# Side-chain changes in a minibinder for bacterial DNA polymerase subunit beta

The target is a bacterial DNA polymerase subunit beta, or possibly one domain of it.

Target sequence: MDLPPIIKQNLEQLFVLCRRYRVNRLYAFGSVITNRFDPQTSDLDFFVELEPLPPLTRGENLIGLWEGLEDLFKVKVDLITDQPIKNPYLRASIHQSKKLIYEYIRLQPLSSA

Starting binder sequence: SKEMERLLEEFKELMKEYEELVKKYPEEFSEEEKADAEDFRKVGKEVYEEYKNGVPGSKRKLLALIVYLKERIERLQNQ

Modelled complex:
Amino acid sequence: MDLPPIIKQNLEQLFVLCRRYRVNRLYAFGSVITNRFDPQTSDLDFFVELEPLPPLTRGENLIGLWEGLEDLFKVKVDLITDQPIKNPYLRASIHQSKKLIYEYIRLQPLSSA
Amino acid sequence: SKEMERLLEEFKELMKEYEELVKKYPEEFSEEEKADAEDFRKVGKEVYEEYKNGVPGSKRKLLALIVYLKERIERLQNQ
């Protein structure tokens, strides 16, 4: 499925940020996926899964990723982590609209060749 | 500065809440996580001393601890 233009136009730098901050998976969701995005008023909503990291490093990488995404896209970014989500409306929004943007794939020797 | 003092107060409140959760639900924390809880107060104090001495990046380290604590507390709050 096609990515939103704001994301598609910035994929290479987005991937650089994801590798730098040790992202396993990054998803976009919300208004940017549902064609309701207004760069003047909308936040970009991302759901992120990081590699397992020590506590201080995890916090540093989340901040760095968030700042990098805001710098890249020039809009406010809301970065939701892979913790359990208690808000049912947020959970539903993520599940209804999330789209995979980046996945880190460690090459596996198994059967792929 | 005013922002660093506010962040330190937020950190202290989060640490208190985190320690209460460790006491209340010890089965939800690994032994390493329990040790981390005890170390976070020490690290927070060290970060504040670094800030007072002008060490670059000290505010960012405090923010990272805050982000981590908020995330863990959110995971463990009763539904």
């Amino acid at each position: 499925m096609d990515l939103p233009p704001i994301i598609k136009q910035n994929l290479e730098q987005l991937f650089v940020l994801c590798r730098r901050y040790r992202v396993n998976r990054l998803y976009a969701f919300g208004s940017v996926i549902t064609n309701r995005f207004d760069p003047q008023t909308s936040d970009l909503d991302f759901f992120v899964e990081l590699e397992p990291l020590p506590p201080l490093t995890r916090g540093e990488n989340l901040i760095g990723l968030w700042e990098g995404l805001e710098d890249l896209f020039k809009v406010k970014v809301d970065l939701i982590t892979d913790q359990p989500i208690k808000n049912p409306y947020l959970r539903a929004s993520i599940h209804q609209s999330k789209k995979l943007i980046y996945e880190y794939i460690r090459l596996q020797p198994l059967s792929s060749a | 500065s005013k922002e660093m003092e506010r962040l330190l107060e937020e950190f202290k409140e989060l640490m208190k809440e985190y320690e209460e959760l460790v006491k209340k639900y010890p089965e939800e924390f690994s032994e390493e996580e329990k040790a981390d809880a005890e170390d976070f107060r020490k690290v927070g104090k060290e970060v504040y001393e670094e800030y007072k001495n002008g060490v670059p990046g000290s505010k960012r380290k405090l923010l990272a601890l805050i982000v981590y604590l908020k995330e863990r507390i959110e995971r463990l709050q009763n539904q």

All structures and binding effects here are computed predictions, and laboratory measurements could tell a different story.

## 1. D36A/K61L

The first candidate makes D36A/K61L in the starting binder, and the predicted effect is negative. An acid in helix 2 and a base in helix 3 both become nonpolar. Neither design can be placed reliably on the target, so contacts cannot explain the result, and neither change can be blamed alone. The starting design remains the current lead.

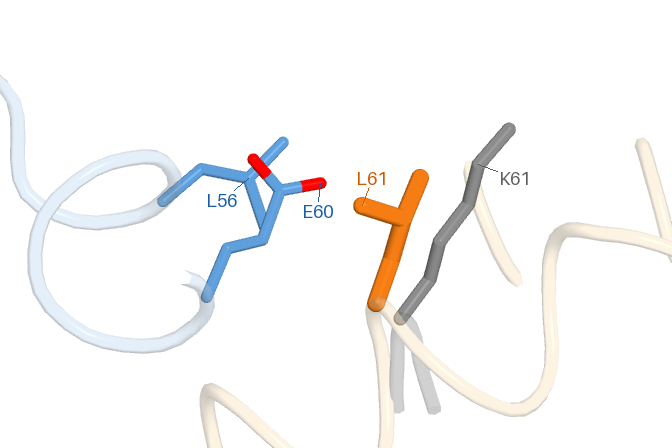
The binder's K61L change, with the old side chain in gray, the new one in orange, and target residues L56 and E60 in blue. In every panel, a dashed line is a polar contact in that particular model; a bond that most other predictions lack is treated as absent in the text.

## 2. E71Y

E71Y is expected to hurt binding. It replaces a negative charge in the binder's helix 3 with a large, neutral aromatic group. The binding arrangement is uncertain both before and after, leaving no structural explanation, and E71 stays.

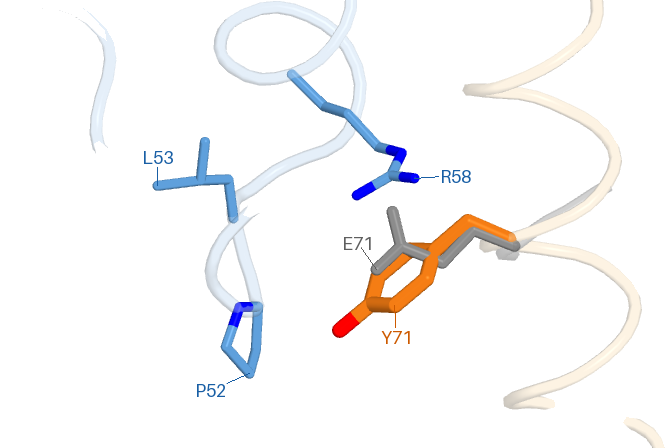
E71Y near target P52, L53 and R58, with the old binder superimposed on the new pose.

## 3. A64F

A64F is predicted to diminish binding. Phenylalanine needs much more room in helix 3 than alanine does, but without a dependable complex for either design, crowding is only a guess. The binder keeps A64.

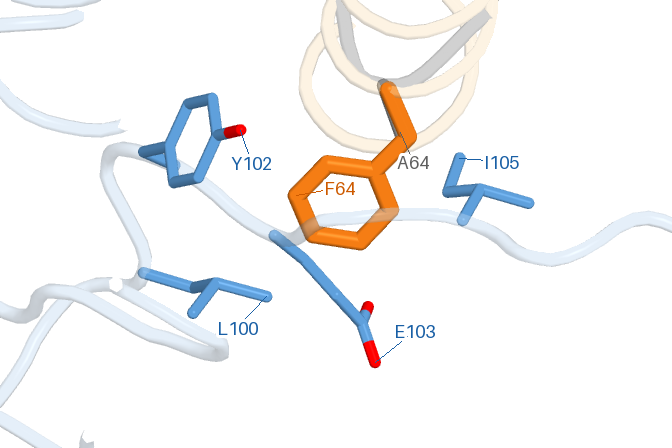
A64F beside target L100, Y102, E103 and I105, with the old binder overlaid on the new pose.

## 4. L76E

For L76E, the predicted effect is positive. The binder now has a defined placement on the target, yet its new glutamate in helix 3 makes no lasting contact there. The benefit is presumably indirect: exchanging a hydrophobic side chain for a charged one might alter helix packing or disfavor competing orientations. This candidate becomes the current lead.

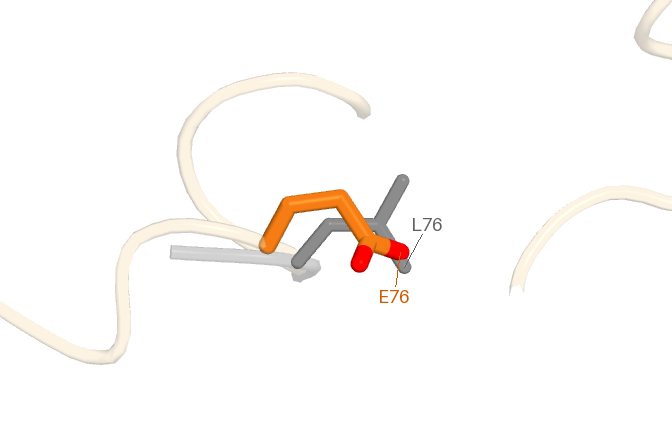
The binder's L76E change, with no target residue near enough to draw.

## 5. L63Y

L63Y is expected to hurt binding badly. In the current lead, L63 of helix 3 only grazes target I63, but with tyrosine the complex becomes uncertain. So light a contact hardly explains so large a loss. Leucine's shape may instead help to support or position the helix, and the change is dropped.

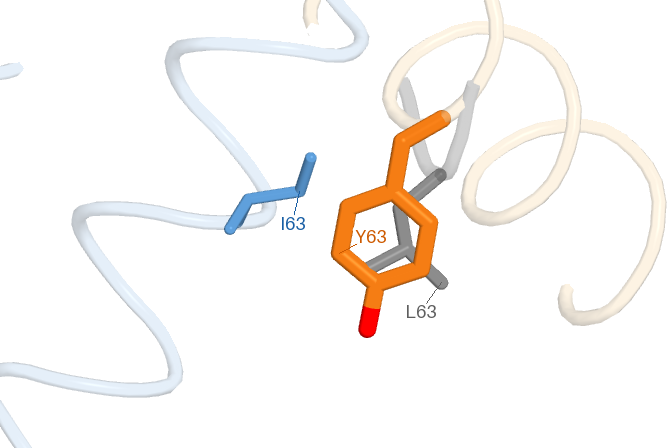
The binder's L63Y change next to target I63.

## 6. E71R

The predicted effect of E71R is strongly negative. Binder E71 forms a salt bridge with target R58, hydrogen-bonds to target T81, and rests against both T81 and target Q83. It also lies near target D82, a like charge, which could make a positive residue look attractive. With arginine, however, the binder has no reliable placement. Reversing the charge probably costs more at target R58 than it gains at D82, and the current lead keeps its glutamate.

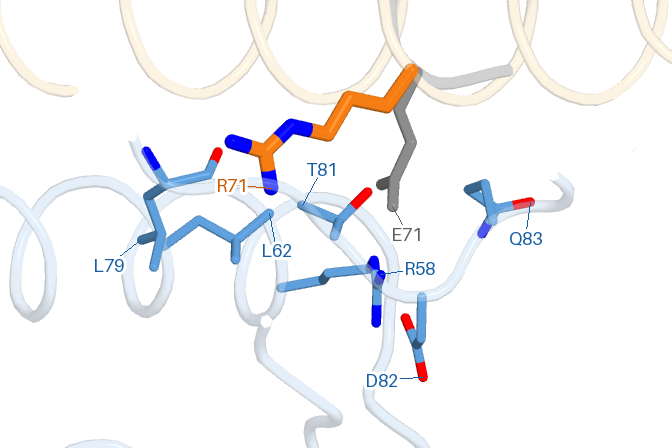
E71R among target R58, L62, L79, T81, D82 and Q83, with the variant superimposed on the earlier design's pose.

## 7. F29L/E38A

Together, F29L/E38A are predicted to boost binding. Binder position 29 lies in a loop and position 38 in helix 2, and neither holds a consistent contact with the target before or after. Elsewhere, binder N78 comes to rest against target P84.

Alanine favors helices, and a smaller loop residue could let the fold settle differently, so a subtle repositioning is plausible. The two contributions cannot be separated. Both changes join L76E in the current lead.

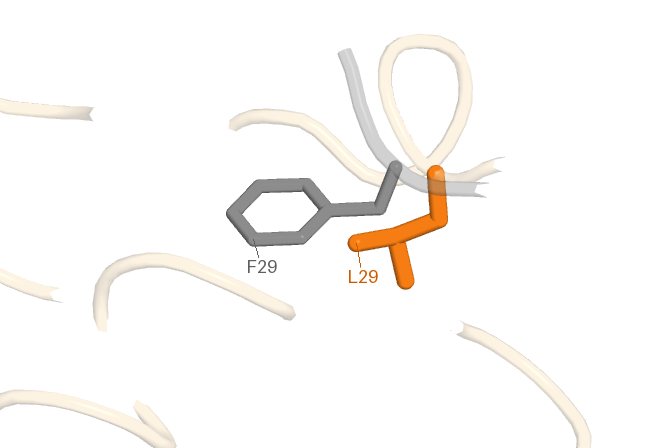
F29L with the old binder overlaid on the new pose and no target residue close enough to show.

## 8. L63P

L63P is predicted to diminish binding sharply. Binder L63 has only a glancing contact with target I63 to lose, yet the proline variant cannot be placed with confidence. Proline lacks the backbone amide hydrogen that a helix uses for hydrogen bonding, so it may distort helix 3 as well as remove leucine's packing. The current lead stands.

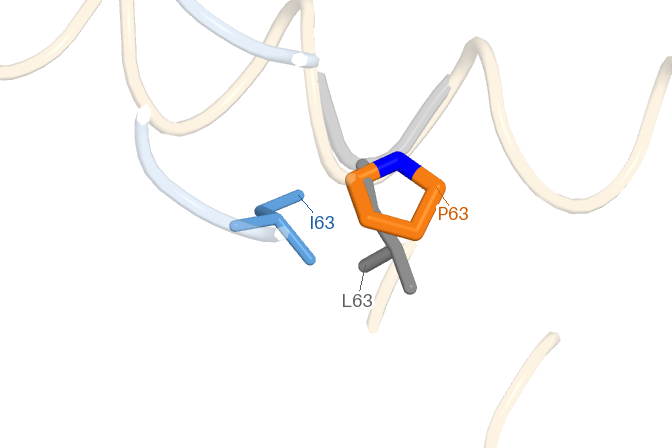
The binder's L63P change beside target I63.

## 9. L63V/A64S

The pair L63V/A64S has a strongly negative predicted effect. In the current lead, binder L63 brushes target I63, while binder A64 nestles against G59 and E60 of a target helix. After the changes, no dependable arrangement remains.

Glycine has no side chain, so target G59 offers a surface that suits alanine's small methyl group, whereas serine would bring in a hydroxyl needing a partner. Valine and serine are also poorer helix formers than the residues they replace. Either change could be responsible, and neither is kept.

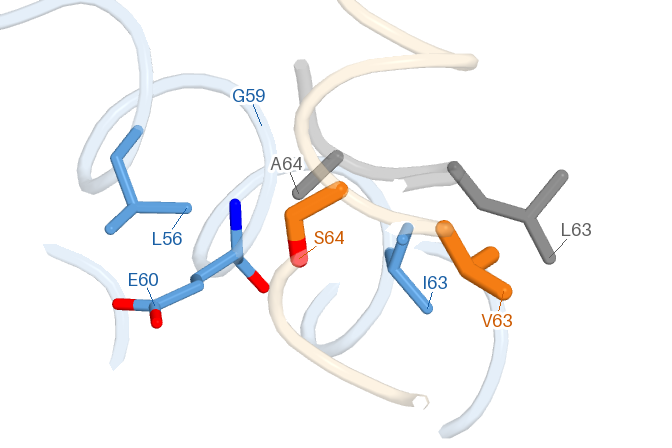
The binder's L63V/A64S changes with target L56, G59, E60 and I63.

## 10. Y68W

Y68W is expected to help binding greatly. Tyrosine at this helix 3 position lies against target P55 and R58, and tryptophan keeps the same partners. Its broader ring system probably covers the proline ring and the long arginine side chain more fully.

The surroundings adjust too: binder D39 and L65 gain contact with target P55, while binder F40 largely withdraws from it. A better fit can evidently arise without the changed residue finding any new partner. Y68W is carried into the current lead.

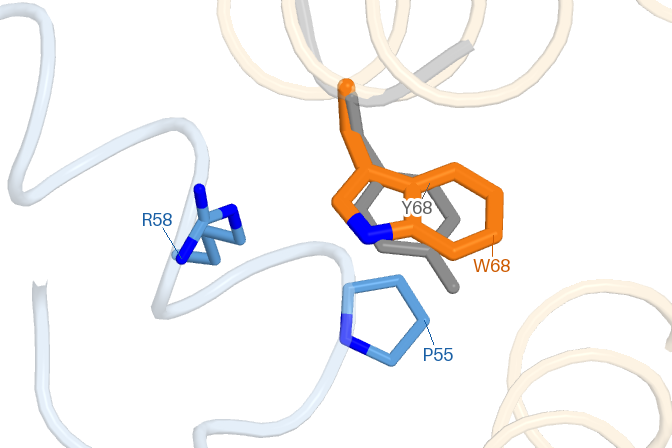
The binder's Y68W change against target P55 and R58.

## 11. D36L/E71Q

D36L/E71Q is predicted to diminish binding severely. Binder D36 touches target P55, and binder E71 engages target R58, T81 and Q83. With both replaced, the binder's position becomes uncertain. Glutamine preserves glutamate's size and can still hydrogen-bond, but it cannot form the salt bridge. That is a plausible cost, although the leucine may contribute as well. Both changes are set aside.

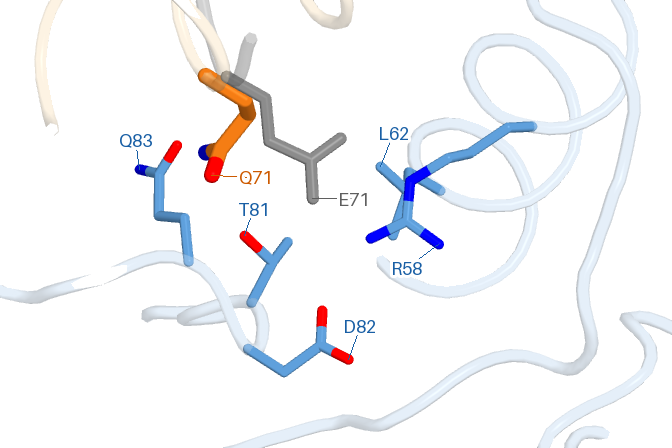
E71Q near target R58, L62, T81, D82 and Q83, with the variant overlaid on the earlier design's pose.

## 12. R60K/W68V

With R60K/W68V, the predicted effect is large and negative. Lysine at binder position 60, in helix 3, preserves the salt bridge to target E67, and valine at 68 still reaches target P55 and R58.

The contact differences appear in helix 2. Binder D36 and D39 lose target P55 and binder V43 loses target L56, while binder F40 moves back against P55. Valine may be too small to maintain the arrangement around tryptophan, though a cost from R60K cannot be excluded. The current lead is unchanged.

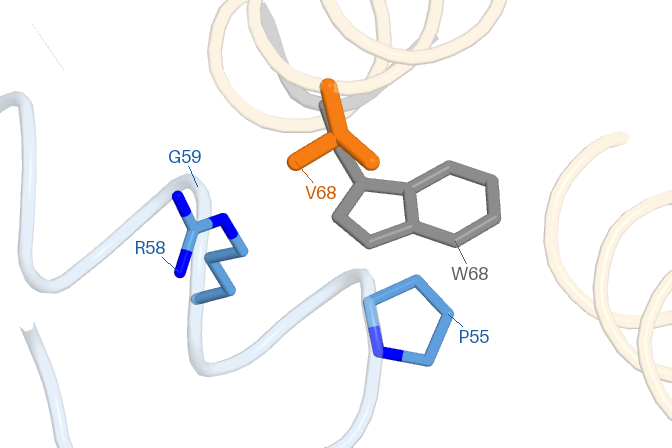
The binder's W68V change with target P55, R58 and G59.

## 13. E71T

E71T is expected to hurt a great deal. Threonine makes no persistent contact with the target, so the salt bridge to target R58, the hydrogen bond to T81 and the packing against T81 and Q83 all disappear, and the binder shifts. A short, neutral side chain apparently cannot do glutamate's job of linking the target's helix and loop. E71 is retained.

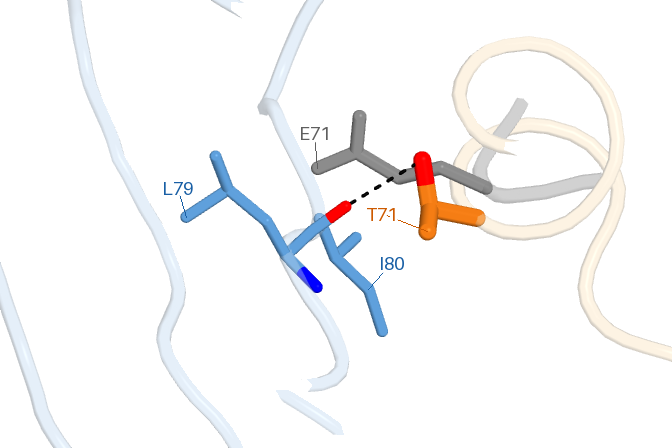
E71T near target L79 and I80, with the old binder superimposed on the new pose.

## 14. E32R

The predicted effect of E32R is essentially neutral. Glutamate at this helix 2 position just skims target P52, and arginine lies against it more fully. The added contact may be too peripheral to matter, and proline has no charge that would favor either residue. The change is not adopted.

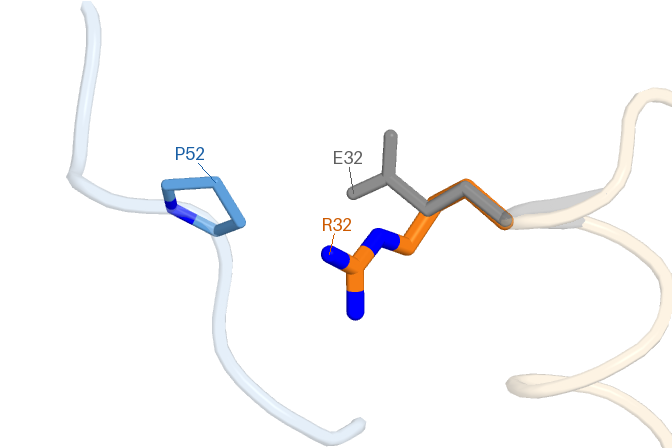
E32R beside target P52, with the old binder overlaid on the new pose.

## 15. E9K

E9K is expected to leave binding about where it is. Neither glutamate nor lysine at this helix 1 position engages the target in a sustained way, and both suit a helix, which probably explains why the charge reversal is tolerated. The current lead keeps E9.

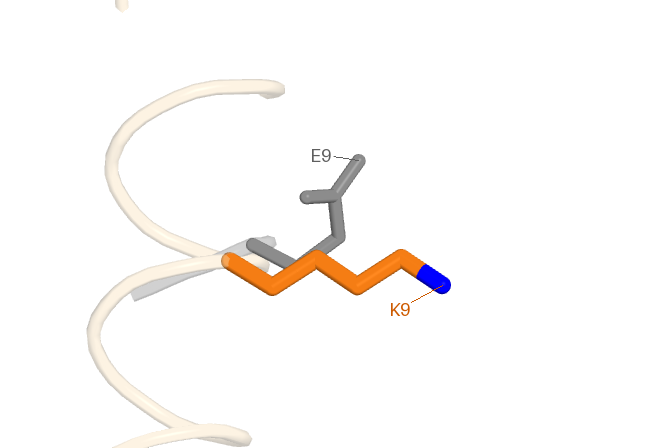
The binder's E9K change, with no target residue within drawing range.

## 16. D39F

D39F is predicted to diminish binding drastically. Binder D39, in helix 2, sits against target P55, and the phenylalanine variant has no trustworthy placement. Aromatic rings often pair well with proline, but binder D36, L65 and W68 already gather around this one, and there may be no room for another ring. Aspartate stays.

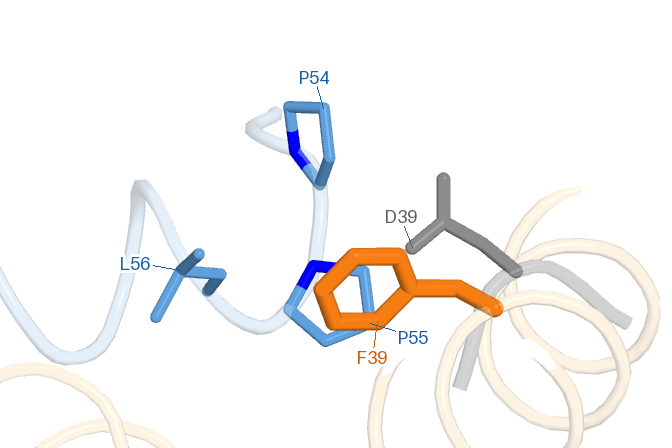
D39F near target P54, P55 and L56, with the variant superimposed on the earlier design's pose.

## 17. E71Y

E71Y, now made in the current lead, has a strongly negative predicted effect. This time there are defined interactions to lose, those of binder E71 with target R58, T81 and Q83, and the whole complex becomes uncertain. Tyrosine, arginine and threonine differ widely in size yet all fare poorly here, suggesting that the missing carboxylate is the common problem. The change is discarded.

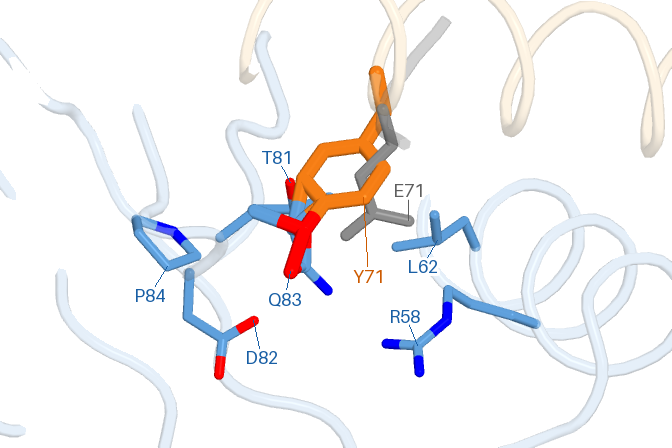
The binder's E71Y change among target R58, L62, T81, D82, Q83 and P84.

## 18. F40Y

F40Y is expected to hurt binding. Binder F40, in helix 2, makes only faint contact with target P55, and tyrosine presses closer, so the contacts alone do not explain the loss. The added hydroxyl may be poorly accommodated or may disturb the packing around binder W68. The current lead keeps phenylalanine.

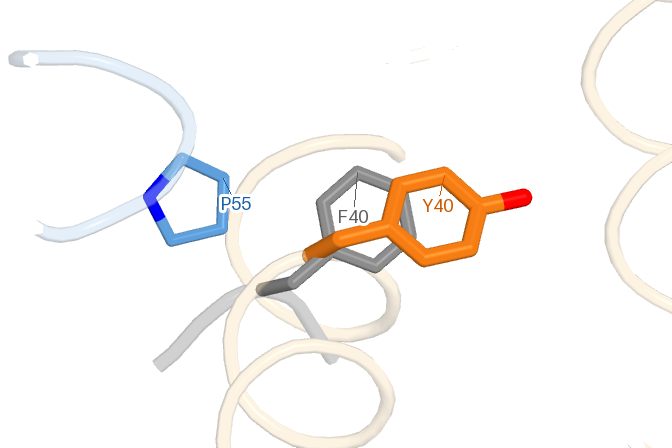
The binder's F40Y change next to target P55.

## 19. W68I

For W68I, the predicted effect is negative. Isoleucine still meets target P55 and R58 and also reaches G59. However, binder D36 and D39 leave target P55, binder V43 leaves target L56, and binder F40 returns to P55.

The same rearrangement accompanies R60K/W68V, and here it follows from position 68 alone. This supports the idea that tryptophan's broad ring helps organize how helix 2 meets the target. W68 stays.

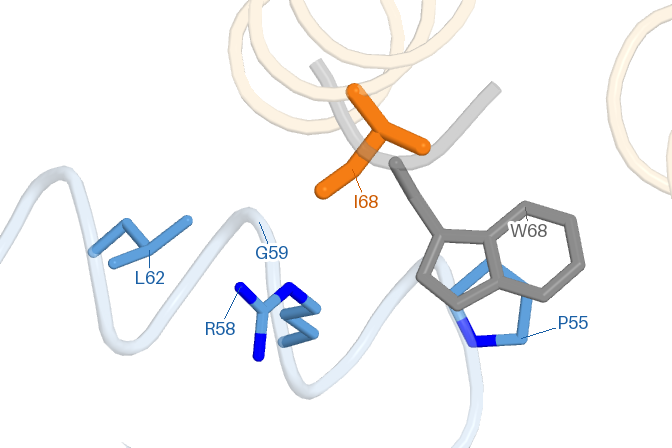
The binder's W68I change with target P55, R58, G59 and L62.

## The resulting design

The best design overall is candidate 10, which carries F29L/E38A/Y68W/L76E. It is predicted to bind far better than the starting design, and its interface is modelled with confidence.

Final binder sequence: SKEMERLLEEFKELMKEYEELVKKYPEELSEEEKADAADFRKVGKEVYEEYKNGVPGSKRKLLALIVWLKERIEREQNQ

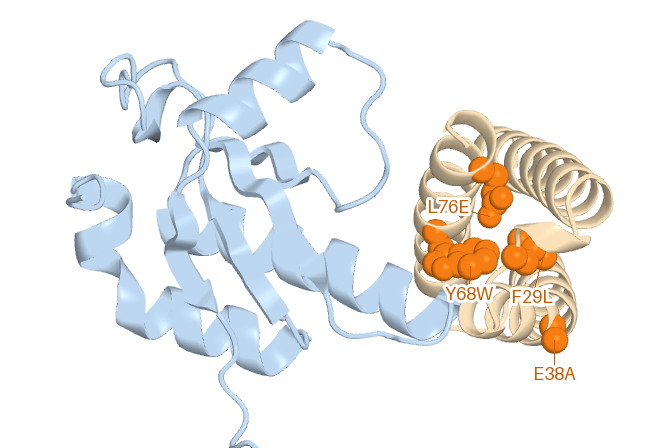
The whole final complex, with the target in pale blue, the binder in pale orange, and side chains that differ from the start as orange spheres.

## What this target wants from a binder

The predictions favor a binder whose helix 3 lies along the target helix from P55 to E67, held by two salt bridges: binder R60 to target E67, and binder E71 to target R58. Glutamate is preferred at 71, where it also engages target T81 and Q83, despite the nearby D82. At binder position 68, tryptophan suits target P55 and R58 better than tyrosine or isoleucine does.

Close packing completes the modelled interface. The binder's small A64 fits against target G59 and E60, its nonpolar L65 against P55 and L56, and its V67 against L62 and I63. Binder D36 and D39 border target P55, binder V43 and K61 meet target L56, and binder R75 rests on target P84. Most of these positions are never varied alone, so their exact needs are less certain.

The predictions argue against replacing binder E71, shrinking W68, or adding bulk at 39, 40 or 64. They also favor keeping leucine at 63, however slight its contact. Charge reversals at binder positions 9 and 32 make little difference, while the expected gains from L76E and the F29L/E38A pair suggest that residues outside the interface can still shape how well it forms.